# A nanobody against the growth inhibitor PemK

The starting design is a nanobody (VHH) that lays its CDR3 along a loop and neighbouring strands of the growth inhibitor PemK from Sphingomonas. Structures and outcomes alike come from computational prediction, not measurement.

Target sequence: MKFVRGMIVVGAGKGDFSGKPRPFLIVRSDLFADHATISLCPLTSVISGTNLFRVSLEASAETGLFRDSEIQIDKVDTLDRNKIVKIIGTIPITTMTRVDDALRRWLEL

Starting nanobody: QLQLVESGGGLVQAGGSMRLSCAASRNIADDAVGWHRQAPGKQRELVAKIVDGEITYADSVKGRFTISRDNTKNTVYLQMNSLKVEDTAVYYCAAGRDGDIMAYWGQGTQVTVSS

Structure prediction before any mutation:
């Protein structure tokens, strides 16, 4: 599978005892598409409503989500590419711009 | 693992009715389920979904289509009434445990509405 920035994927998340596959947004630059590890942000359907370190994302066929969700910028993480089992969708470009802004804010870049 | 198989598609005249079925290979009572469709040259779009017991319809089908499920048969239905030519598409069933993602898709069934 080829993993591109802005894809929503399903993978085995952090925390072995939770074990449940969950959705993530790929945020790793495509300049490093061959790298063994991938930086990504988990998604949650538990809506906090804050926009400081969370980005809203609508359910749609394009995103592959049944529920409106938040992209958790404050929980950016890394997975080995072999922990990703499925690509389920992509986010709109306008949402990716908001993700970019939130990442810069969270990381003070 | 979950397999989904759609059936019930075919040719129907405008104004007609049709019911689609989606048979699941396991119990899906706790899954979110939905119907999507894709017309030629267009993106796949939501038609109807059941998530946490709440039913949502696309505006284009409200009042004409009804989603339902029979958990004793592990089957999801889409009743389509007052069909229009623009309803012509391949209709796909989707499901996902925990209701977060569309993890599983059927192969689709063709619905063709003729004028």
């Amino acid at each position: 599978m080829k993993f591109v920035r802005g894809m929503i994927v399903v993978g085995a998340g952090k925390g072995d005892f939770s074990g449940k596959p969950r959705p993530f947004l790929i945020v790793r630059s495509d300049l490093f598409a061959d790298h063994a590890t991938i930086s990504l942000c988990p998604l949650t359907s538990v809506i906090s409503g804050t926009n400081l370190f969370r980005v809203s994302l609508e359910a749609s066929a394009e995103t592959g989500l049944f529920r409106d969700s938040e992209i958790q910028i404050d929980k950016v993480d890394t997975l080995d590419r072999n922990k990703i089992v499925k690509i389920i969708g992509t986010i709109p470009i306008t949402t990716m711009t908001r993700v970019d802004d939130a990442l810069r804010r969270w990381l003070e870049l | 693992q979950l397999q989904l198989v759609e059936s019930g598609g075919g040719l129907v005249q405008a104004g007609g009715s049709m019911r689609l079925s989606c048979a699941a290979s396991r119990n899906i009572a706790d899954d979110a389920v939905g119907w999507h469709r894709q017309a030629p040259g267009k993106q796949r779009e939501l038609v109807a979904k059941i998530v946490d017991g709440e039913i949502t319809y696309a505006d284009s089908v409200k009042g004409r289509f009804t989603i339902s499920r029979d958990n004793t048969k592990n089957t999801v239905y889409l009743q389509m009434n007052s069909l229009k030519v623009e309803d012509t598409a391949v209709y796909y069933c989707a499901a996902g445990r925990d209701g977060d993602i569309m993890a599983y898709w059927g192969q689709g069934t063709q619905v063709t509405v003729s004028s």

Numbering is sequential along each chain, not by an antibody scheme, and residues are the binder's unless assigned to the target.

The interface centres on target loop residues Gly64 to Arg67. In CDR3, Asp100 and Met102 pair their backbones with this loop, while Ile101 rests on target Val10, Pro23 and Ile88. Ala32 of CDR1 and Val51 of CDR2 meet target Phe66, and Asp52 and Asp100 form salt bridges with target Arg67. Framework residues His36 and Arg44 touch target Ala61. This design is the first running best.

1. R97K+G99F ranks far worse than the start. Arg97 has no steady partner beforehand, and Gly99 only grazes target Phe66 and Arg67. The candidate cannot be placed reliably, so its contacts offer no explanation.

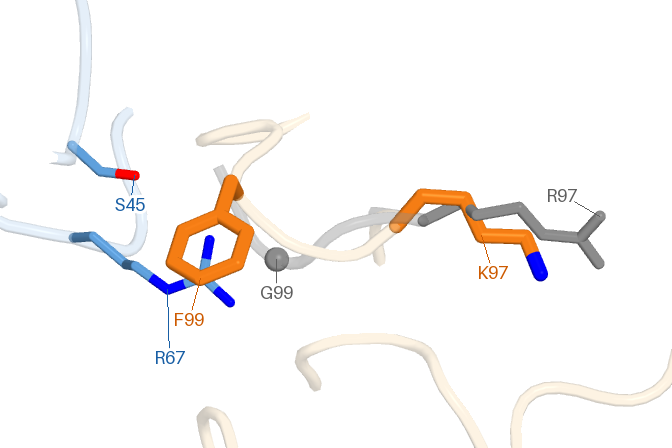
G99F+R97K overlaid on the earlier pose near target Ser45 and Arg67, with old side chains gray, new ones orange and target residues blue. Here and below, any dashes link polar atoms that lie close in one sampled model; only those that persist from model to model count as bonds in the text.

2. D98E+D100G is predicted to bind much worse. It lengthens the acid lying against target Lys20 and removes a salt bridge to target Arg67. No dependable pose emerges to show which matters more.

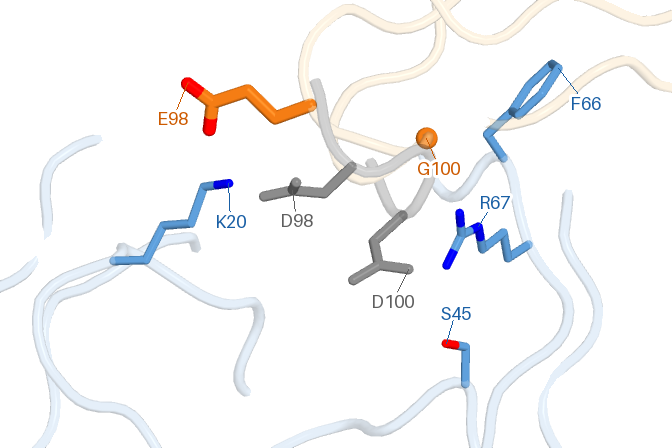
D98E+D100G with target Lys20, Ser45, Phe66 and Arg67.

3. For D52K+G96I, the predicted effect is strongly negative. Lysine puts a positive charge where Asp52 pairs with target Arg67, and isoleucine adds bulk near target Phe66. Repulsion and crowding are plausible, though the new pose is uncertain.

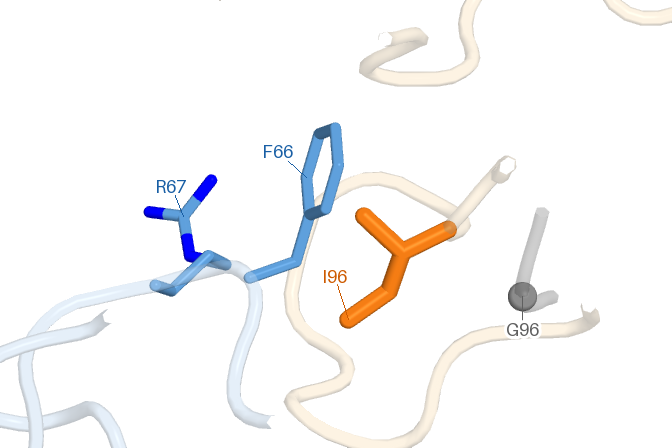
G96I beside target Phe66 and Arg67.

4. G96S+G99S ranks far below the running best. Both glycines only brush target Phe66, and the serines cannot be located with confidence. The cost may lie in CDR3 shape, since glycine permits unusual backbone angles.

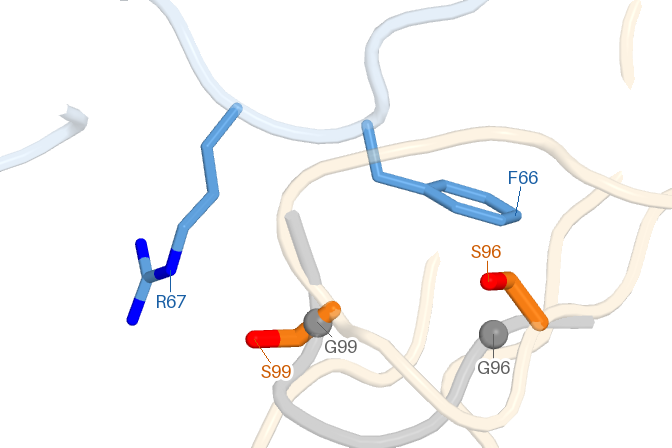
G96S+G99S near target Phe66 and Arg67.

5. D52N+D98G is predicted to bind far worse, with no settled pose. Asparagine lacks the charge for the salt bridge to target Arg67, and glycine removes the side chain against target Lys20. Losing two acids near these basic residues may be the cause.

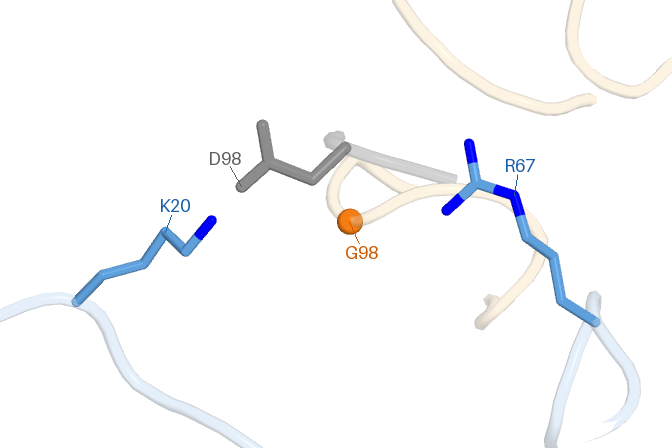
D98G overlaid on the earlier pose, with target Lys20 and Arg67.

6. G99R+D100E+I101F has a large negative predicted effect. It adds positive charge near target Arg67, lengthens that residue's acidic partner, and enlarges the side chain on the target's hydrophobic strand patch. Any of these could disturb the fit, which is left unresolved.

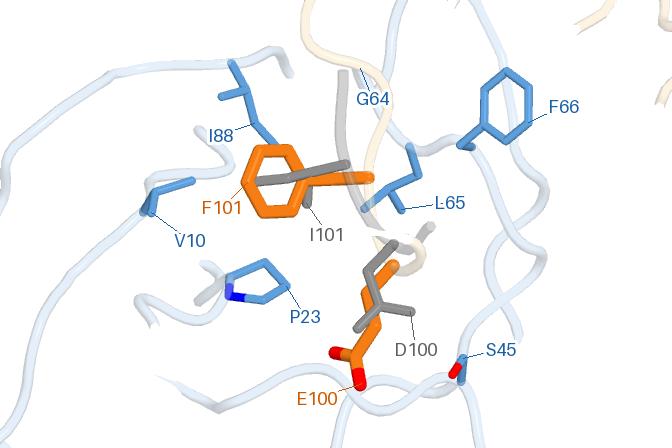
D100E+I101F with target residues including Val10, Pro23, Phe66 and Ile88.

7. D52Y+A95W ranks much worse and yields no trustworthy placement. Tyrosine gives up the salt bridge to target Arg67, while tryptophan may be too large for a site where alanine just reaches target Phe66.

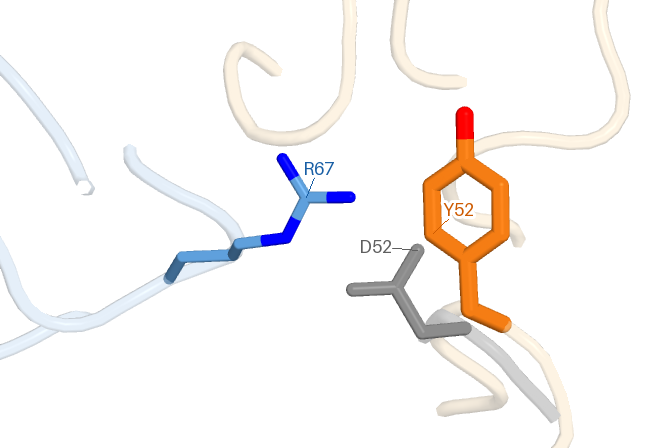
D52Y overlaid on the earlier pose beside target Arg67.

8. With A32I+G99W, predicted binding is far worse. Ala32 already sits against target Phe66, so a branched replacement might crowd the ring. Tryptophan also adds bulk at a lightly touching position, and the uncertain pose cannot separate the two.

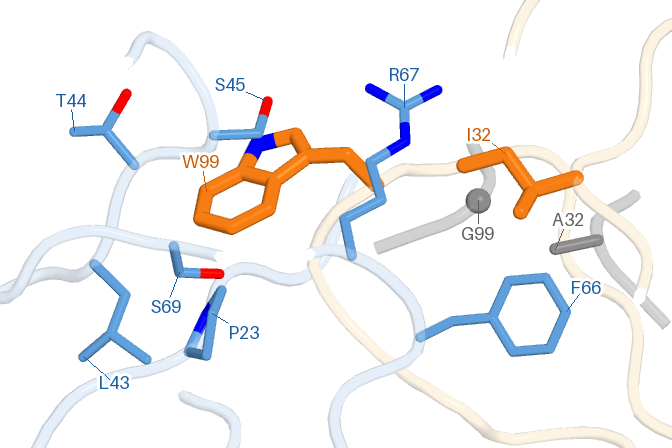
A32I+G99W with target residues including Pro23, Ser45, Phe66 and Arg67.

9. G34F+M102F ranks far worse. Gly34 lies at the edge of target Phe66, and Met102 covers target Gly64, Leu65 and Phe66. Two new rings may compete for space there, although no reliable structure supports this.

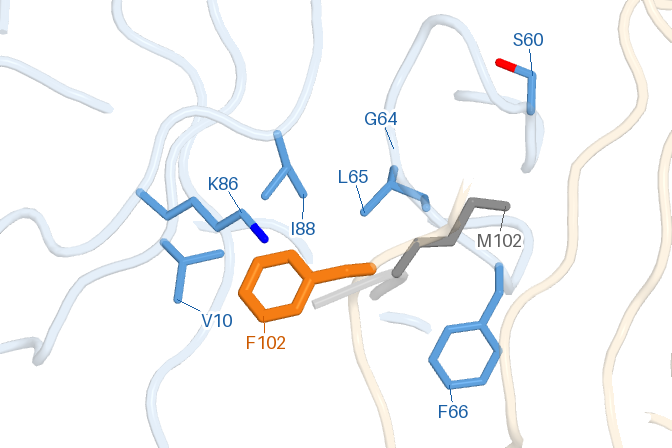
M102F with target residues including Gly64, Leu65 and Phe66.

10. The predicted effect of V51L+A103D is strongly negative. Val51 fits against target Phe66 and Arg67, and Ala103 bonds to target Lys86 through its backbone. Leucine's shape or aspartate's charge may fit poorly, but the new contacts are unknown.

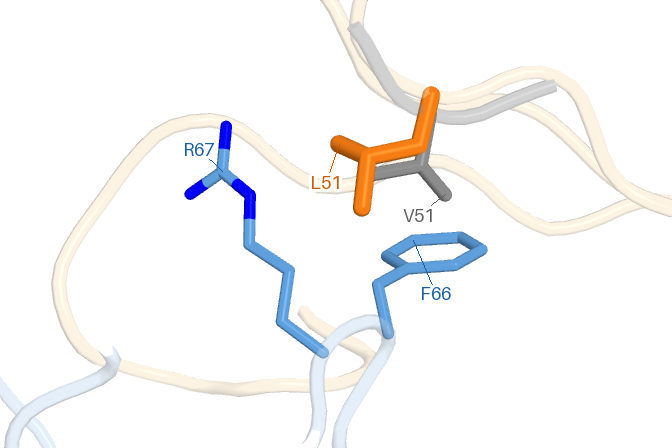
V51L overlaid on the earlier pose, with target Phe66 and Arg67.

11. A94L+D100H+M102S is predicted to bind much worse and has no clear pose. It enlarges a residue near target Phe66, removes a salt bridge to target Arg67 and shrinks the side chain covering the target loop. Lost hydrophobic contact probably contributes.

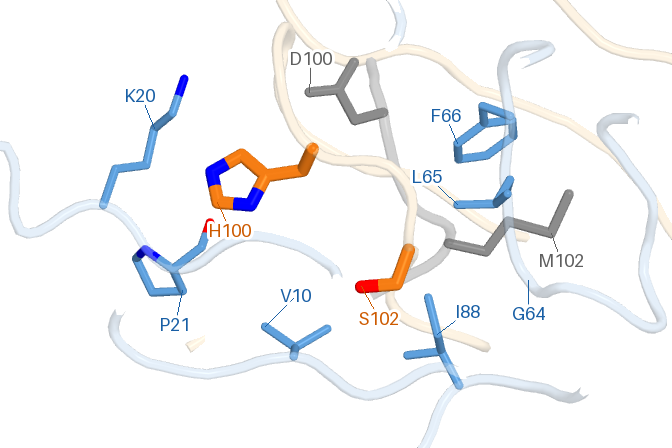
D100H+M102S overlaid on the earlier pose, with target residues including Gly64, Leu65 and Phe66.

12. G99F+M102W ranks far better and becomes the running best. Where glycine made little contact, Phe99 lies against target Lys20, Pro21, Arg22 and Pro23. Trp102 keeps methionine's packing and backbone bond to target Gly64, and adds a hydrogen bond to the backbone of target Leu65. Asp100 now also leans on target Phe66 and Arg67, while Val51, Asp98 and Ile101 lose packing against target Arg67, Lys20 and Val10, respectively. Broad rings plausibly suit these proline and backbone surfaces. G99F also appears in candidate 1, so its value may depend on the accompanying replacement, and neither ring earns sole credit.

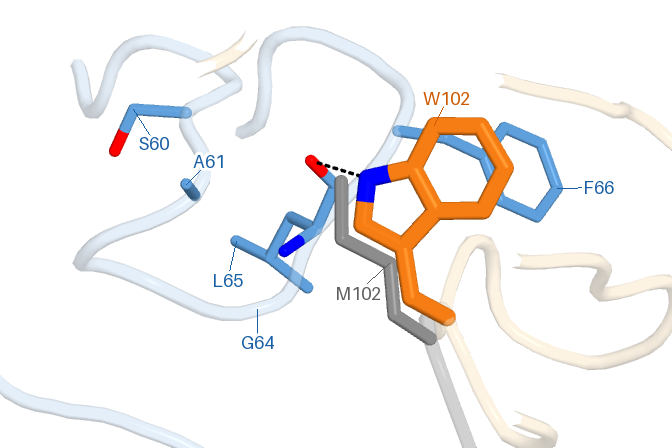
M102W with target Ser60, Ala61, Gly64, Leu65 and Phe66.

13. K49Y+R97L+W102L is predicted to bind far worse than the new running best. It replaces the lysine that bonds to the backbone of target Phe66, alters the peripheral Arg97 and removes the indole from the target loop. The lysine and indole are the likelier losses, though the pose is unreliable.

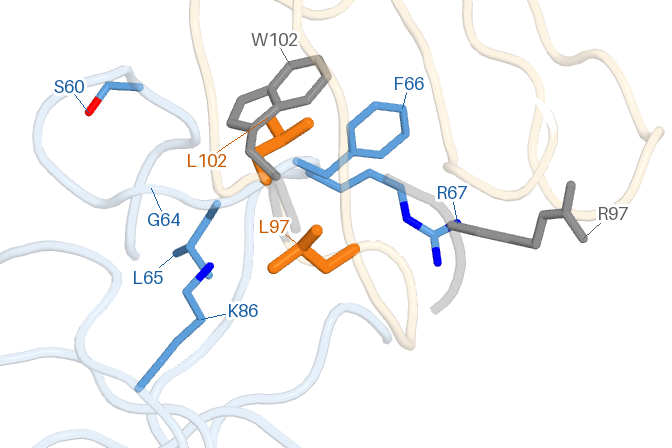
R97L+W102L with target residues including Gly64, Leu65, Phe66 and Arg67.

14. R97K+D98E+D100G has a positive predicted effect, and all three replacements are carried forward. Asp98 has no steady contact beforehand, whereas the longer Glu98 reaches target Lys20 and forms a salt bridge. Gly100 gives up aspartate's packing, its hydrogen bond to target Ser45 and its salt bridge to target Arg67, but its backbone now pairs with target Arg67 as well as Phe66. Lys97, like arginine, only skims target Phe66. The same D98E+D100G pair ranks far worse in candidate 2, which suggests that the two aromatic residues, or perhaps Lys97, make this exchange affordable.

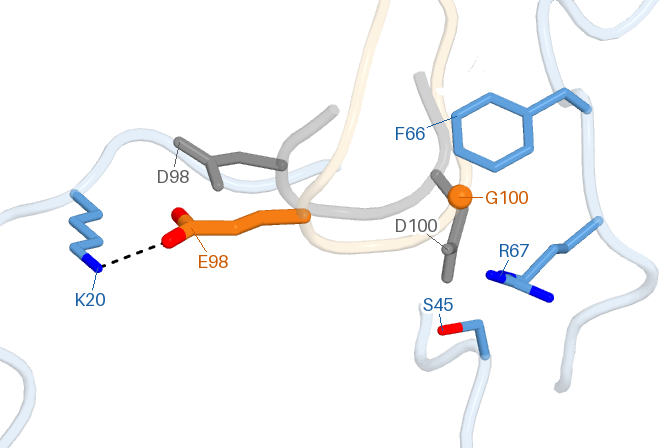
D98E+D100G with target Lys20, Ser45, Phe66 and Arg67.

15. V51P+F99I+G100R ranks much worse, and its placement is uncertain. Proline may distort CDR2 beside target Phe66, isoleucine removes the ring from target Arg22 and Pro23, and arginine brings bulk and like charge toward target Arg67.

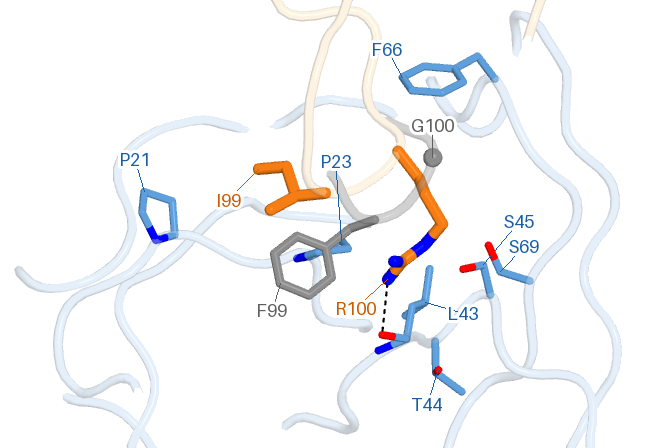
F99I+G100R with target residues including Pro21, Pro23, Ser45 and Phe66.

16. For D52Y+I101Q, the predicted effect is large and negative, with no dependable pose. The remaining salt bridge to target Arg67 loses its acid, and a polar amide replaces the hydrocarbon on target Pro23 and Ile88. Both are plausible costs.

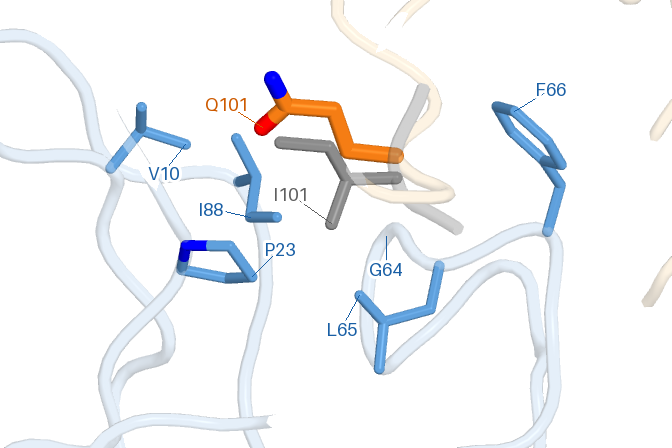
I101Q with target residues including Val10, Pro23 and Ile88.

17. A32G+W102R+A103V is predicted to bind far worse. Ala32 and Trp102 both contact target Phe66, so losing a methyl group and exchanging the indole for a charged chain probably uncovers that ring. Valine adds branching near target Lys86, but the new arrangement is unresolved.

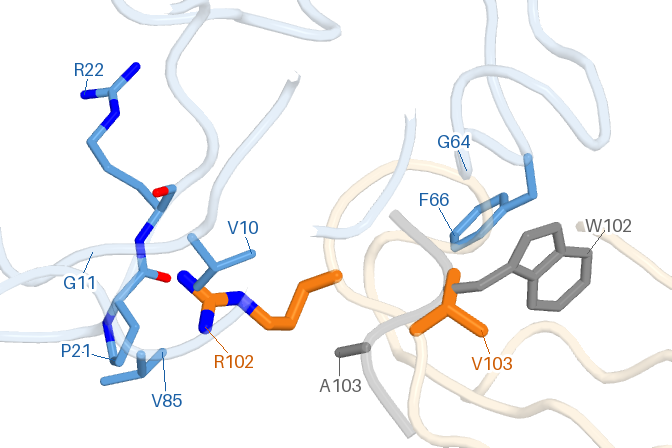
W102R+A103V overlaid on the earlier pose, with target residues including Val10, Gly64 and Phe66.

18. E98D+G100I+A103D ranks far worse and cannot be positioned reliably. The shorter acid may no longer reach target Lys20, and isoleucine may hinder backbone pairing with target Phe66 and Arg67. As in candidate 10, the share due to Asp103 is unknown.

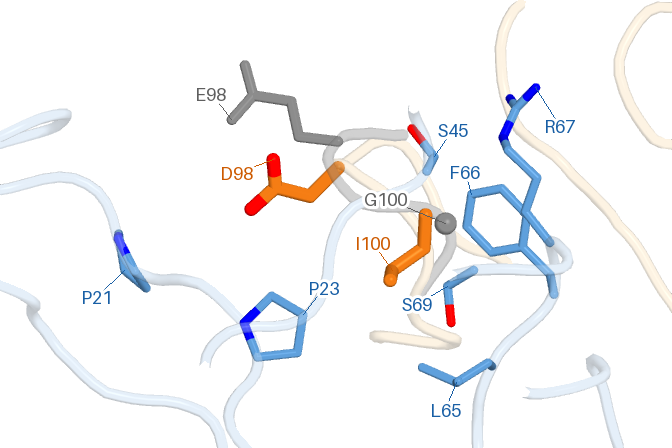
E98D+G100I with target residues including Pro21, Ser45, Phe66 and Arg67.

19. F99G+A103S is predicted to bind much worse. Ser103 keeps the backbone bond to target Lys86, but Gly99 loses the ring's packing on target Arg22 and Pro23, and Gly100 loses its backbone bond to target Arg67. Renewed contacts of Val51 with target Arg67 and Ile101 with target Val10 do not compensate. The missing ring is the likelier cause, although it is not tested alone.

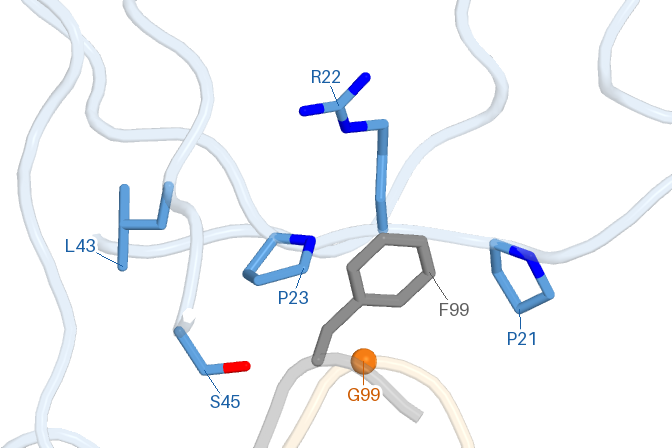
F99G with target Pro21, Arg22, Pro23, Leu43 and Ser45.

The best design overall is candidate 14, which carries R97K+D98E+G99F+D100G+M102W. It ranks far better than the start, and its interface is predicted with confidence.

Final nanobody: QLQLVESGGGLVQAGGSMRLSCAASRNIADDAVGWHRQAPGKQRELVAKIVDGEITYADSVKGRFTISRDNTKNTVYLQMNSLKVEDTAVYYCAAGKEFGIWAYWGQGTQVTVSS

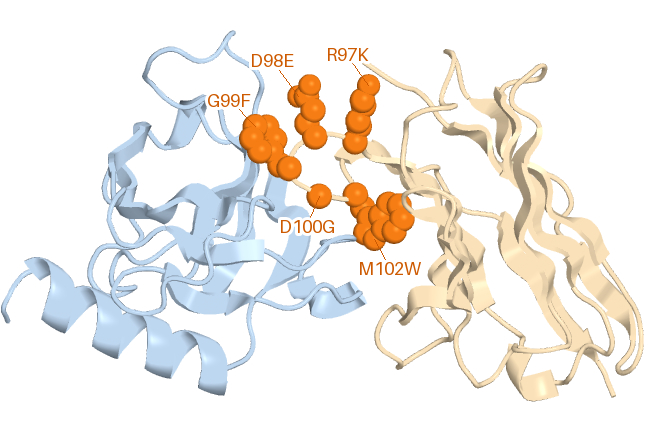
The final complex, with the target pale blue, the binder pale orange and side chains that differ from the start as orange spheres.

The predictions favor a binder whose CDR3 pairs its backbone with target Gly64, Phe66 and Arg67 and covers the nearby surface with hydrophobic side chains: Phe99 on target Arg22 and Pro23, Ile101 on target Pro23 and Ile88, and Trp102 along target Gly64 to Phe66. With both rings present, they favor glycine at position 100 together with a glutamate at 98 that reaches target Lys20. Around this core, they retain compact Ala32 and Val51 against target Phe66, Lys49 bonded to its backbone, acidic Asp52 opposite target Arg67, and Ala103 beside target Lys86.

They disfavor candidates that remove the acid at 52, add bulk at 32, 34 or 94 to 96, make 101 or 102 strongly polar, or give up either ring. Every candidate combines replacements, so these preferences apply to combinations, and a replacement that ranks poorly in one setting can belong to a better design in another.